# Substitutions in a minibinder against a Flavobacterium carboxypeptidase-like regulatory domain-containing protein

Target sequence: MRFNQFILGLLFTIIGTSVVNAQTIKGIVTDENGQGLAFSNVVDKATSNGVTTDAKGNFEIKVGGFPATLIAKYVGYQNKTIEVTNATEAIVFKLDTNNSLDEVVVTGNRSKVRMY

Starting binder, 93 residues: HHNHHHHHVRKKKFSKEVLQKFKKFLQKMRRMLKKAKKDNNEETRRNLLEQLRFFKKFLQKKAEEAGGDEEVEEAIEEMLEELEELREEILSS

Predicted complex (target, then binder):
Amino acid sequence: MRFNQFILGLLFTIIGTSVVNAQTIKGIVTDENGQGLAFSNVVDKATSNGVTTDAKGNFEIKVGGFPATLIAKYVGYQNKTIEVTNATEAIVFKLDTNNSLDEVVVTGNRSKVRMY
Amino acid sequence: HHNHHHHHVRKKKFSKEVLQKFKKFLQKMRRMLKKAKKDNNEETRRNLLEQLRFFKKFLQKKAEEAGGDEEVEEAIEEMLEELEELREEILSS
């Protein structure tokens, strides 16, 4: 019993020192025109941890490994999910508006009448 | 009559551009809240609360990073107060 406790303590210490390969994913969240969406959220689905984009829409998020599933969220836009398999290139979330009712109003013939 | 916007905005990451984008973000949140109230959309209301929670954490982190800069901390405190007002509006619906 006593020596088993030391062995379990050693095993726990070794397991507890395992290195998680934390990788940083960089990217930007933009609207459909490519303009950065400030204060968007980018969430790691596996951990529910997230970051907020800066005033230019840029973000950096640490993930525990690949593949990593990231979800970009912004008020008034549809959520967008990207699976990231490596961190070699910056990720671009291009979000679409979540306003099908507003789209019907905006895409009315009024814009054709007022083209001057 | 208010001197705070000229003296300290130039020195910090909370520039005039950041404050303008924060204002636009709040306006968009309020528009979405108005839609959610009209449509009785609980999912949208919950999504708005989640986005506020993330943004509150973001501002608190920025305040810690700015420790000792009174003008930046004051600007963040004002932004946090506006977020709390919006949160109360969301919860009252």

The site on this Flavobacterium protein combines strand residues, including Phe39, Asn41, Val43, Gly50, Thr52 and Lys73, with loop residues such as Ala38, Ala55, Tyr74, Val75 and Gly76. The binder meets it with two helices, helix 1 lying mainly against the loops and helix 2 mainly across the strands. All structures and binding outcomes here are computed, not measured. Each variant is built on the current lead, initially the starting binder, and compared with it.

## E50Q

Predicted binding verdict for E50Q: worsened. Glu50, on binder helix 2, forms a salt bridge with target Lys73, whereas Gln50 only grazes that lysine. Glutamine is similar in size but neutral, so the lost charge is the likely cost.

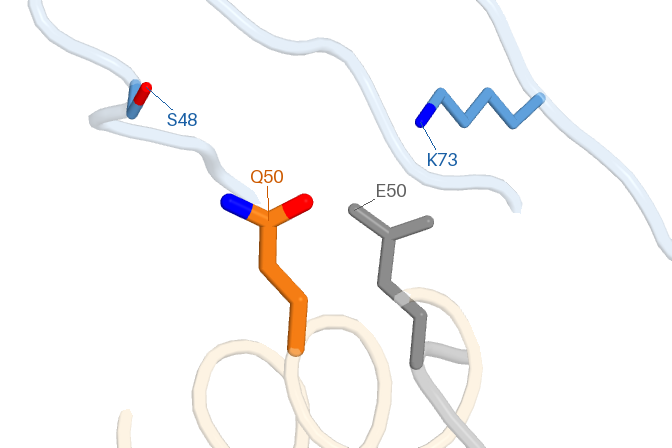
E50Q beside target Ser48 and Lys73, with the old side chain in gray, the new one in orange and target residues in blue. Dashes in these pictures mark polar contacts in a single prediction; the text counts only contacts that most of the models share.

## E50R

Benchmarked against the current lead, the E50R variant ranks far lower for predicted binding. The model cannot place it reliably. Arginine removes the salt bridge and brings a positive charge toward target Lys73, so repulsion may add to the loss.

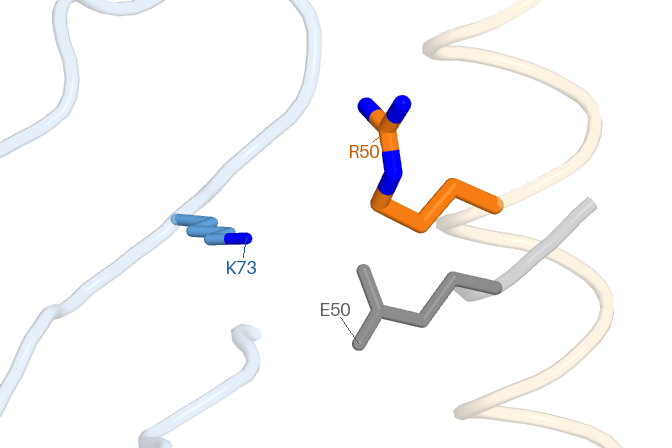
E50R with target Lys73.

## F58V

The model says F58V greatly weakens the interface. Phe58, on binder helix 2, rests against target Phe39 and Thr52, while the valine variant has no dependable placement. A short, branched side chain probably cannot cover the same surface.

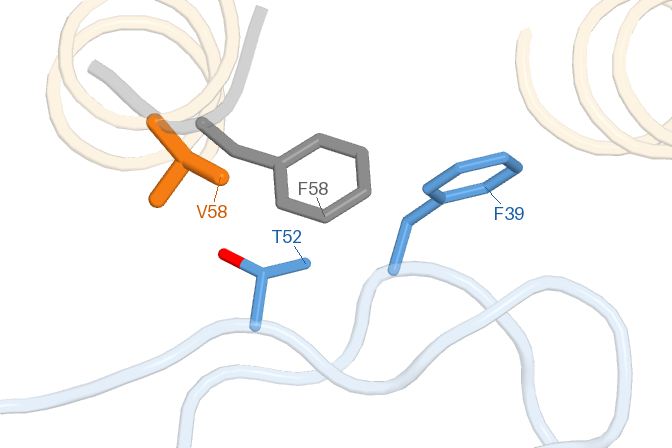
F58V with target Phe39 and Thr52.

## K21G and K35D

The predicted effect of K21G with K35D on binding is negative. On binder helix 1, Lys21 lies against target Ala38 and Ala55 and hydrogen bonds to the Ala55 backbone. Gly21 merely brushes Phe39, and the binder shifts. Position 35 has no lasting target contact either way. Losing the Lys21 contacts is a plausible cause, but the two substitutions are not separated.

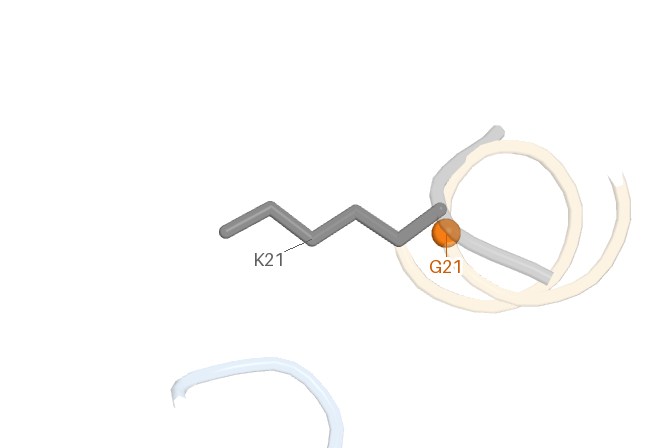
K21G, with the old binder laid onto the new pose and no target residue near enough to draw.

## F55W

What is modeled here is F55W, and it appears to impair binding severely. Phe55, on binder helix 2, meets target Phe39 in an aromatic pairing. With tryptophan the binding mode becomes uncertain, perhaps because the larger double ring does not fit.

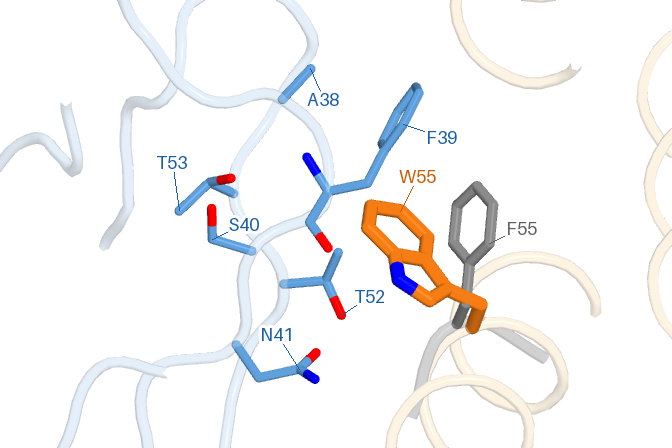
F55W laid onto the earlier pose, near target Phe39, Ser40, Asn41 and Thr52.

## F54K

Note on F54K: it sharply weakens predicted affinity. Phe54, on binder helix 2, covers target Asn41, Val43 and Gly50, and the lysine variant finds no convincing position. Glycine's lack of a side chain lets a flat ring lie close to the strand, a fit that flexible, charged lysine is unlikely to reproduce.

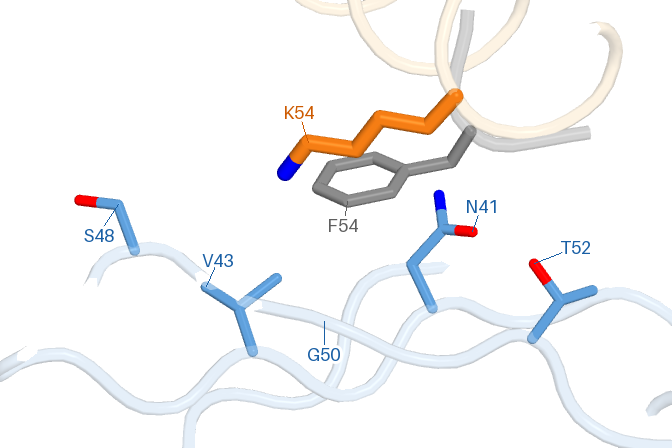
F54K laid onto the earlier pose, near target Asn41, Val43, Gly50 and Thr52.

## R10E and F58Y

Predicted binding verdict for R10E with F58Y: improved. Position 10, in a binder loop, holds no steady target contact before or after. Tyr58 keeps the ring against target Phe39 and Thr52, and binder Leu48 gains contact with target Val75. The contacts do not show which substitution helps. Both are carried forward in the new current lead.

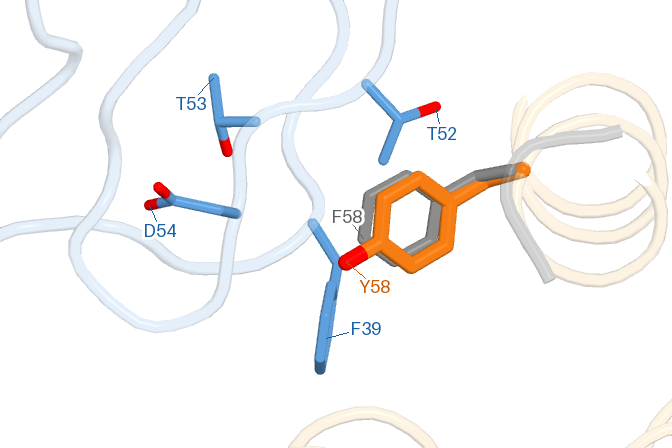
F58Y with target Phe39, Thr52, Thr53 and Asp54.

## Q51R and Y58F

Against the current lead, the variant with Q51R and Y58F ranks far lower for predicted binding. Gln51, on binder helix 2, sits against target Tyr74 and Val75 and hydrogen bonds to the Val75 backbone, while Tyr58 covers Phe39 and Thr52. The variant cannot be placed with confidence. Because the starting binder accommodates Phe58, the long, charged Arg51 is the stronger suspect, though it is not tested alone.

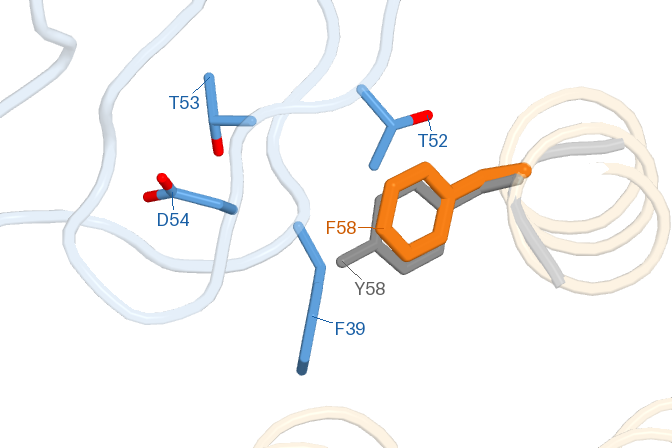
Y58F laid onto the earlier pose, near target Phe39, Thr52, Thr53 and Asp54.

## K28D

The model says K28D greatly weakens the interface. Lys28, on binder helix 1, lies along target Tyr74 and Val75. The shorter Asp28 hydrogen bonds to Tyr74 instead, but the binder shifts and its Phe25 loses contact with that tyrosine. In this background, the new bond seems not to repay the lost packing.

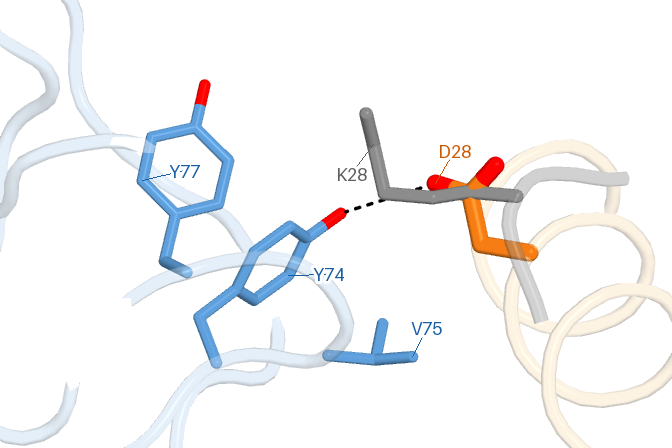
K28D with target Tyr74, Val75 and Tyr77.

## F54Q

The predicted effect of F54Q on binding is strongly negative. The binder's ring over target Asn41, Val43 and Gly50 is gone, and no reliable arrangement emerges. Glutamine is neutral, which suggests that the earlier lysine result reflects loss of the broad hydrophobic face and not simply added charge.

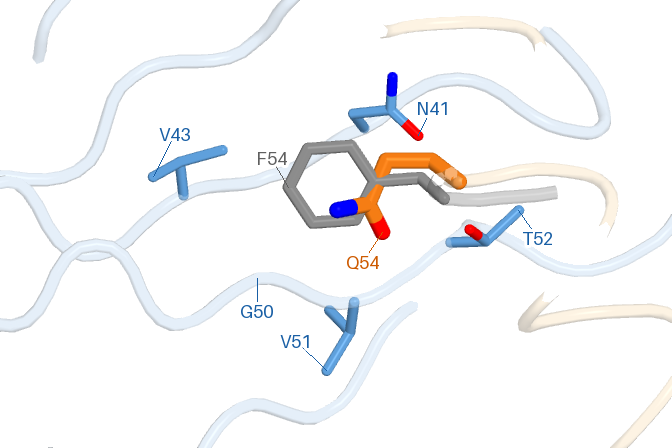
F54Q laid onto the earlier pose, near target Asn41, Val43, Gly50 and Thr52.

## E50Q

What is modeled here is E50Q, now alongside Glu10 and Tyr58, and it appears to impair binding. This time binder Gln50 hydrogen bonds to target Lys73. A neutral hydrogen bond seems an incomplete replacement for the salt bridge.

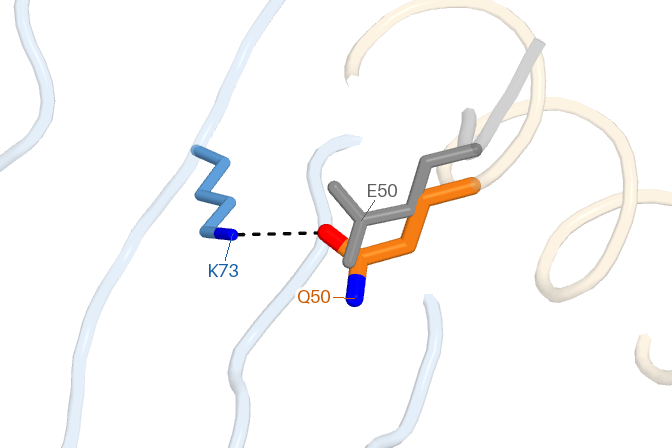
E50Q with target Lys73.

## E50Y

Note on E50Y: it sharply weakens predicted affinity. Binder Tyr50 settles against target Val43, and the salt bridge to Lys73 disappears. The new hydrophobic contact apparently does not compensate. Every replacement tried here removes the negative charge, and every one lowers predicted binding.

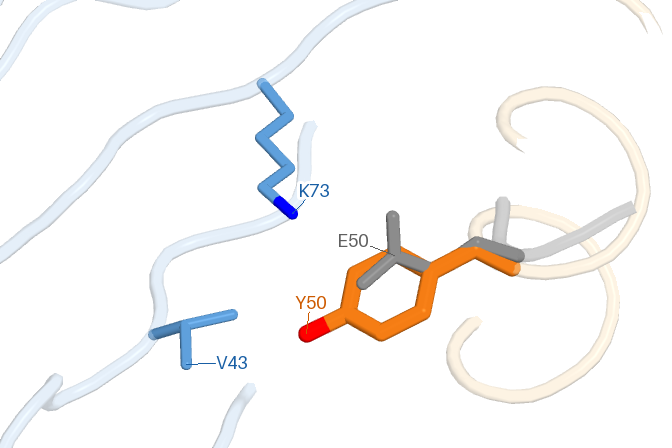
E50Y with target Val43 and Lys73.

## V18P and F54E

Predicted binding verdict for V18P with F54E: much worsened. Val18, on binder helix 1, only skims target Phe39 and Ala55, while Phe54 covers Asn41, Val43 and Gly50. The variant's placement is unresolved. Proline can disrupt a helix, and glutamate puts a charge where the ring lay, so either or both could be responsible.

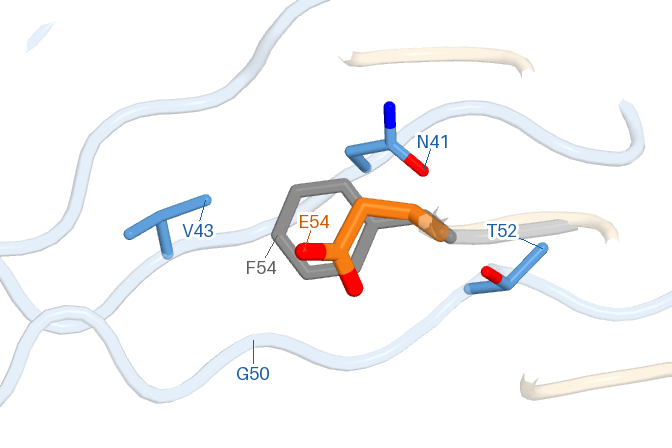
F54E laid onto the earlier pose, near target Asn41, Val43, Gly50 and Thr52.

## M32D and F55Y

Compared with the current lead, the variant with M32D and F55Y ranks far lower for predicted binding. Met32, on binder helix 1, contacts target Val75 and Gly76, and binder Phe55 contacts Phe39. The model gives no trustworthy arrangement for the variant. Both substitutions add polarity at nonpolar contacts, and this pair alone cannot apportion the loss.

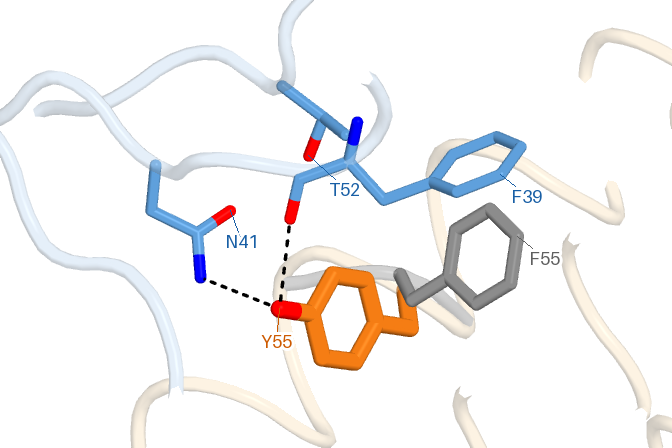
F55Y with target Phe39, Asn41 and Thr52.

## Q51L

The model says Q51L weakens the interface. Binder Leu51 touches target Asn41 and Val75, but its side chain cannot make the hydrogen bond that Gln51 makes to the Val75 backbone. The Tyr74 contact also goes, the binder shifts, and its Leu48 leaves Val75. The glutamine amide probably helps hold helix 2 in register.

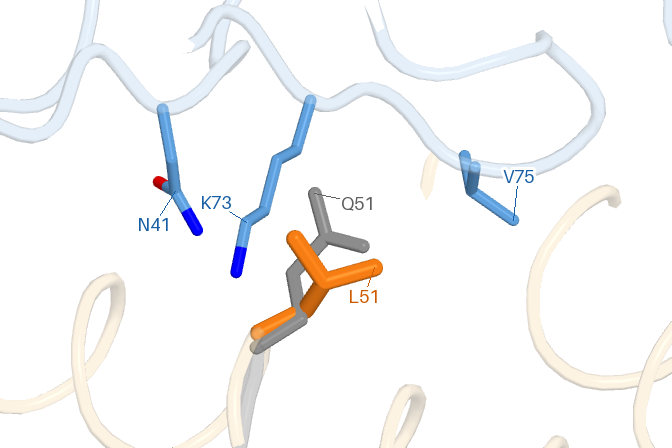
Q51L, with the old binder laid onto the new pose, near target Asn41, Lys73 and Val75.

## M32H

The predicted effect of M32H on binding is positive. Binder Met32 contacts target Val75 and Gly76. His32 keeps the Val75 contact and adds a hydrogen bond to target Asp102. A ring that can both pack and hydrogen bond plausibly suits this mixed surface. The variant becomes the current lead.

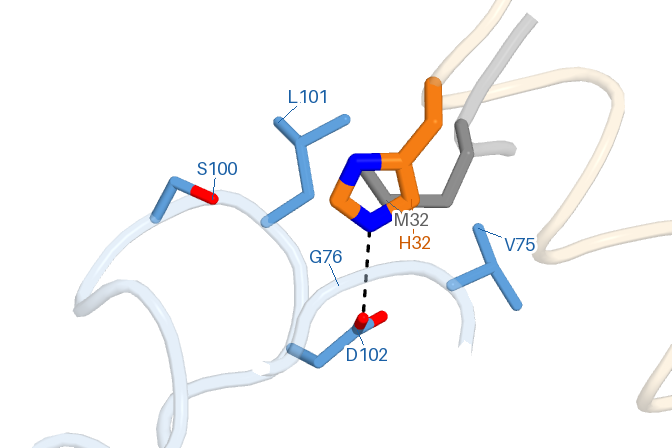
M32H with target Val75, Gly76 and Asp102.

## K28D

What is modeled here is K28D in the presence of His32, and it appears to enhance binding. In the current lead, binder Lys28 lies against target Tyr74, Val75 and Asp102, with a salt bridge to the last. Asp28 trades these contacts for a hydrogen bond to Tyr74, and binder Met29 gains contact with that tyrosine. The substitution is carried forward.

The earlier K28D variant makes the same hydrogen bond yet suffers a large predicted loss, and the two differ only at position 32. His32 may steady helix 1 so that the packing around Tyr74 survives, though the contacts do not establish this.

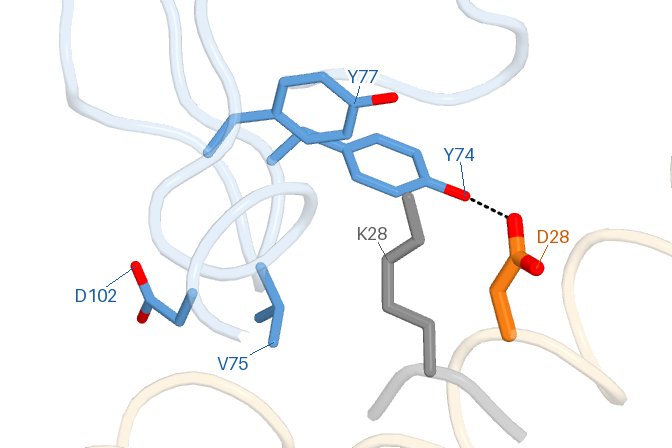
K28D with target Tyr74, Val75, Tyr77 and Asp102.

## F55Y

Note on F55Y: it sharply weakens predicted affinity. Binder Phe55 rests against target Phe39, and adding just a hydroxyl leaves the model unable to settle the complex. Together with the tryptophan result, this suggests a snug site with little room for extra bulk or polarity. F55Y could also account for the earlier loss with M32D, whose own effect stays unknown.

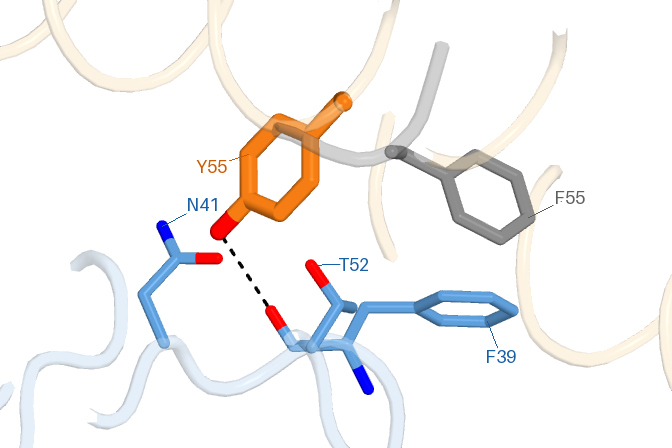
F55Y with target Phe39, Asn41 and Thr52.

## The final design

The best design overall carries R10E, K28D, M32H and F58Y. Its predicted binding is far better than that of the starting binder, and its interface is modeled with confidence.

Final sequence: HHNHHHHHVEKKKFSKEVLQKFKKFLQDMRRHLKKAKKDNNEETRRNLLEQLRFFKKYLQKKAEEAGGDEEVEEAIEEMLEELEELREEILSS

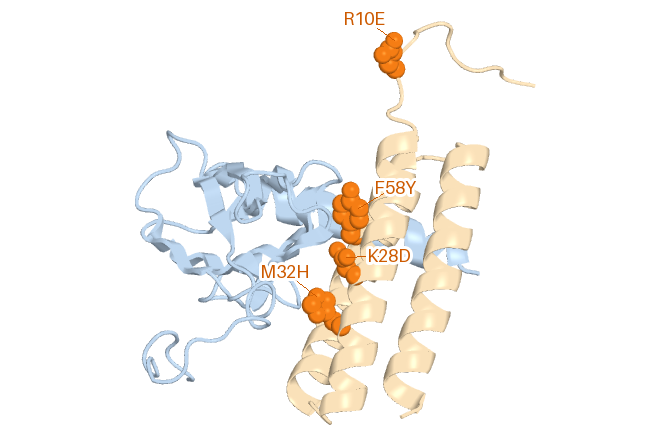
The whole final complex, with the target in pale blue, the binder in pale orange and the side chains that differ from the start as orange spheres.

## What this target wants from a binder

The predictions favor an aromatic cluster on binder helix 2: Phe54 over target Asn41, Val43 and Gly50, Phe55 against Phe39, and Tyr58 against Phe39 and Thr52. They argue against polar or charged replacements at 54, tryptophan or tyrosine at 55, and valine at 58. Position 58 accommodates phenylalanine too, and the predicted gain with tyrosine is never separated from R10E.

Around the target's Tyr74 and Val75, the predictions favor packing combined with hydrogen bonds. In the final model, binder Gln51 bonds to the backbones of Phe39 and Val75, His32 now bonds to the Val75 backbone, and Asp28 bonds to Tyr74. Binder Phe25, Met29 and Leu48 supply nonpolar contacts around them. Leucine at 51 is disfavored, and aspartate at 28 is favored with His32 but strongly disfavored with Met32.

At the other end of helix 1, binder Lys21 lies against target Ala38, Phe39 and Ala55, and Glu17 forms a salt bridge with Lys56, though neither position is tested alone. The predictions also favor keeping binder Glu50 over neutral, aromatic or positive replacements, even though its salt bridge to target Lys73 is not among the final model's contacts.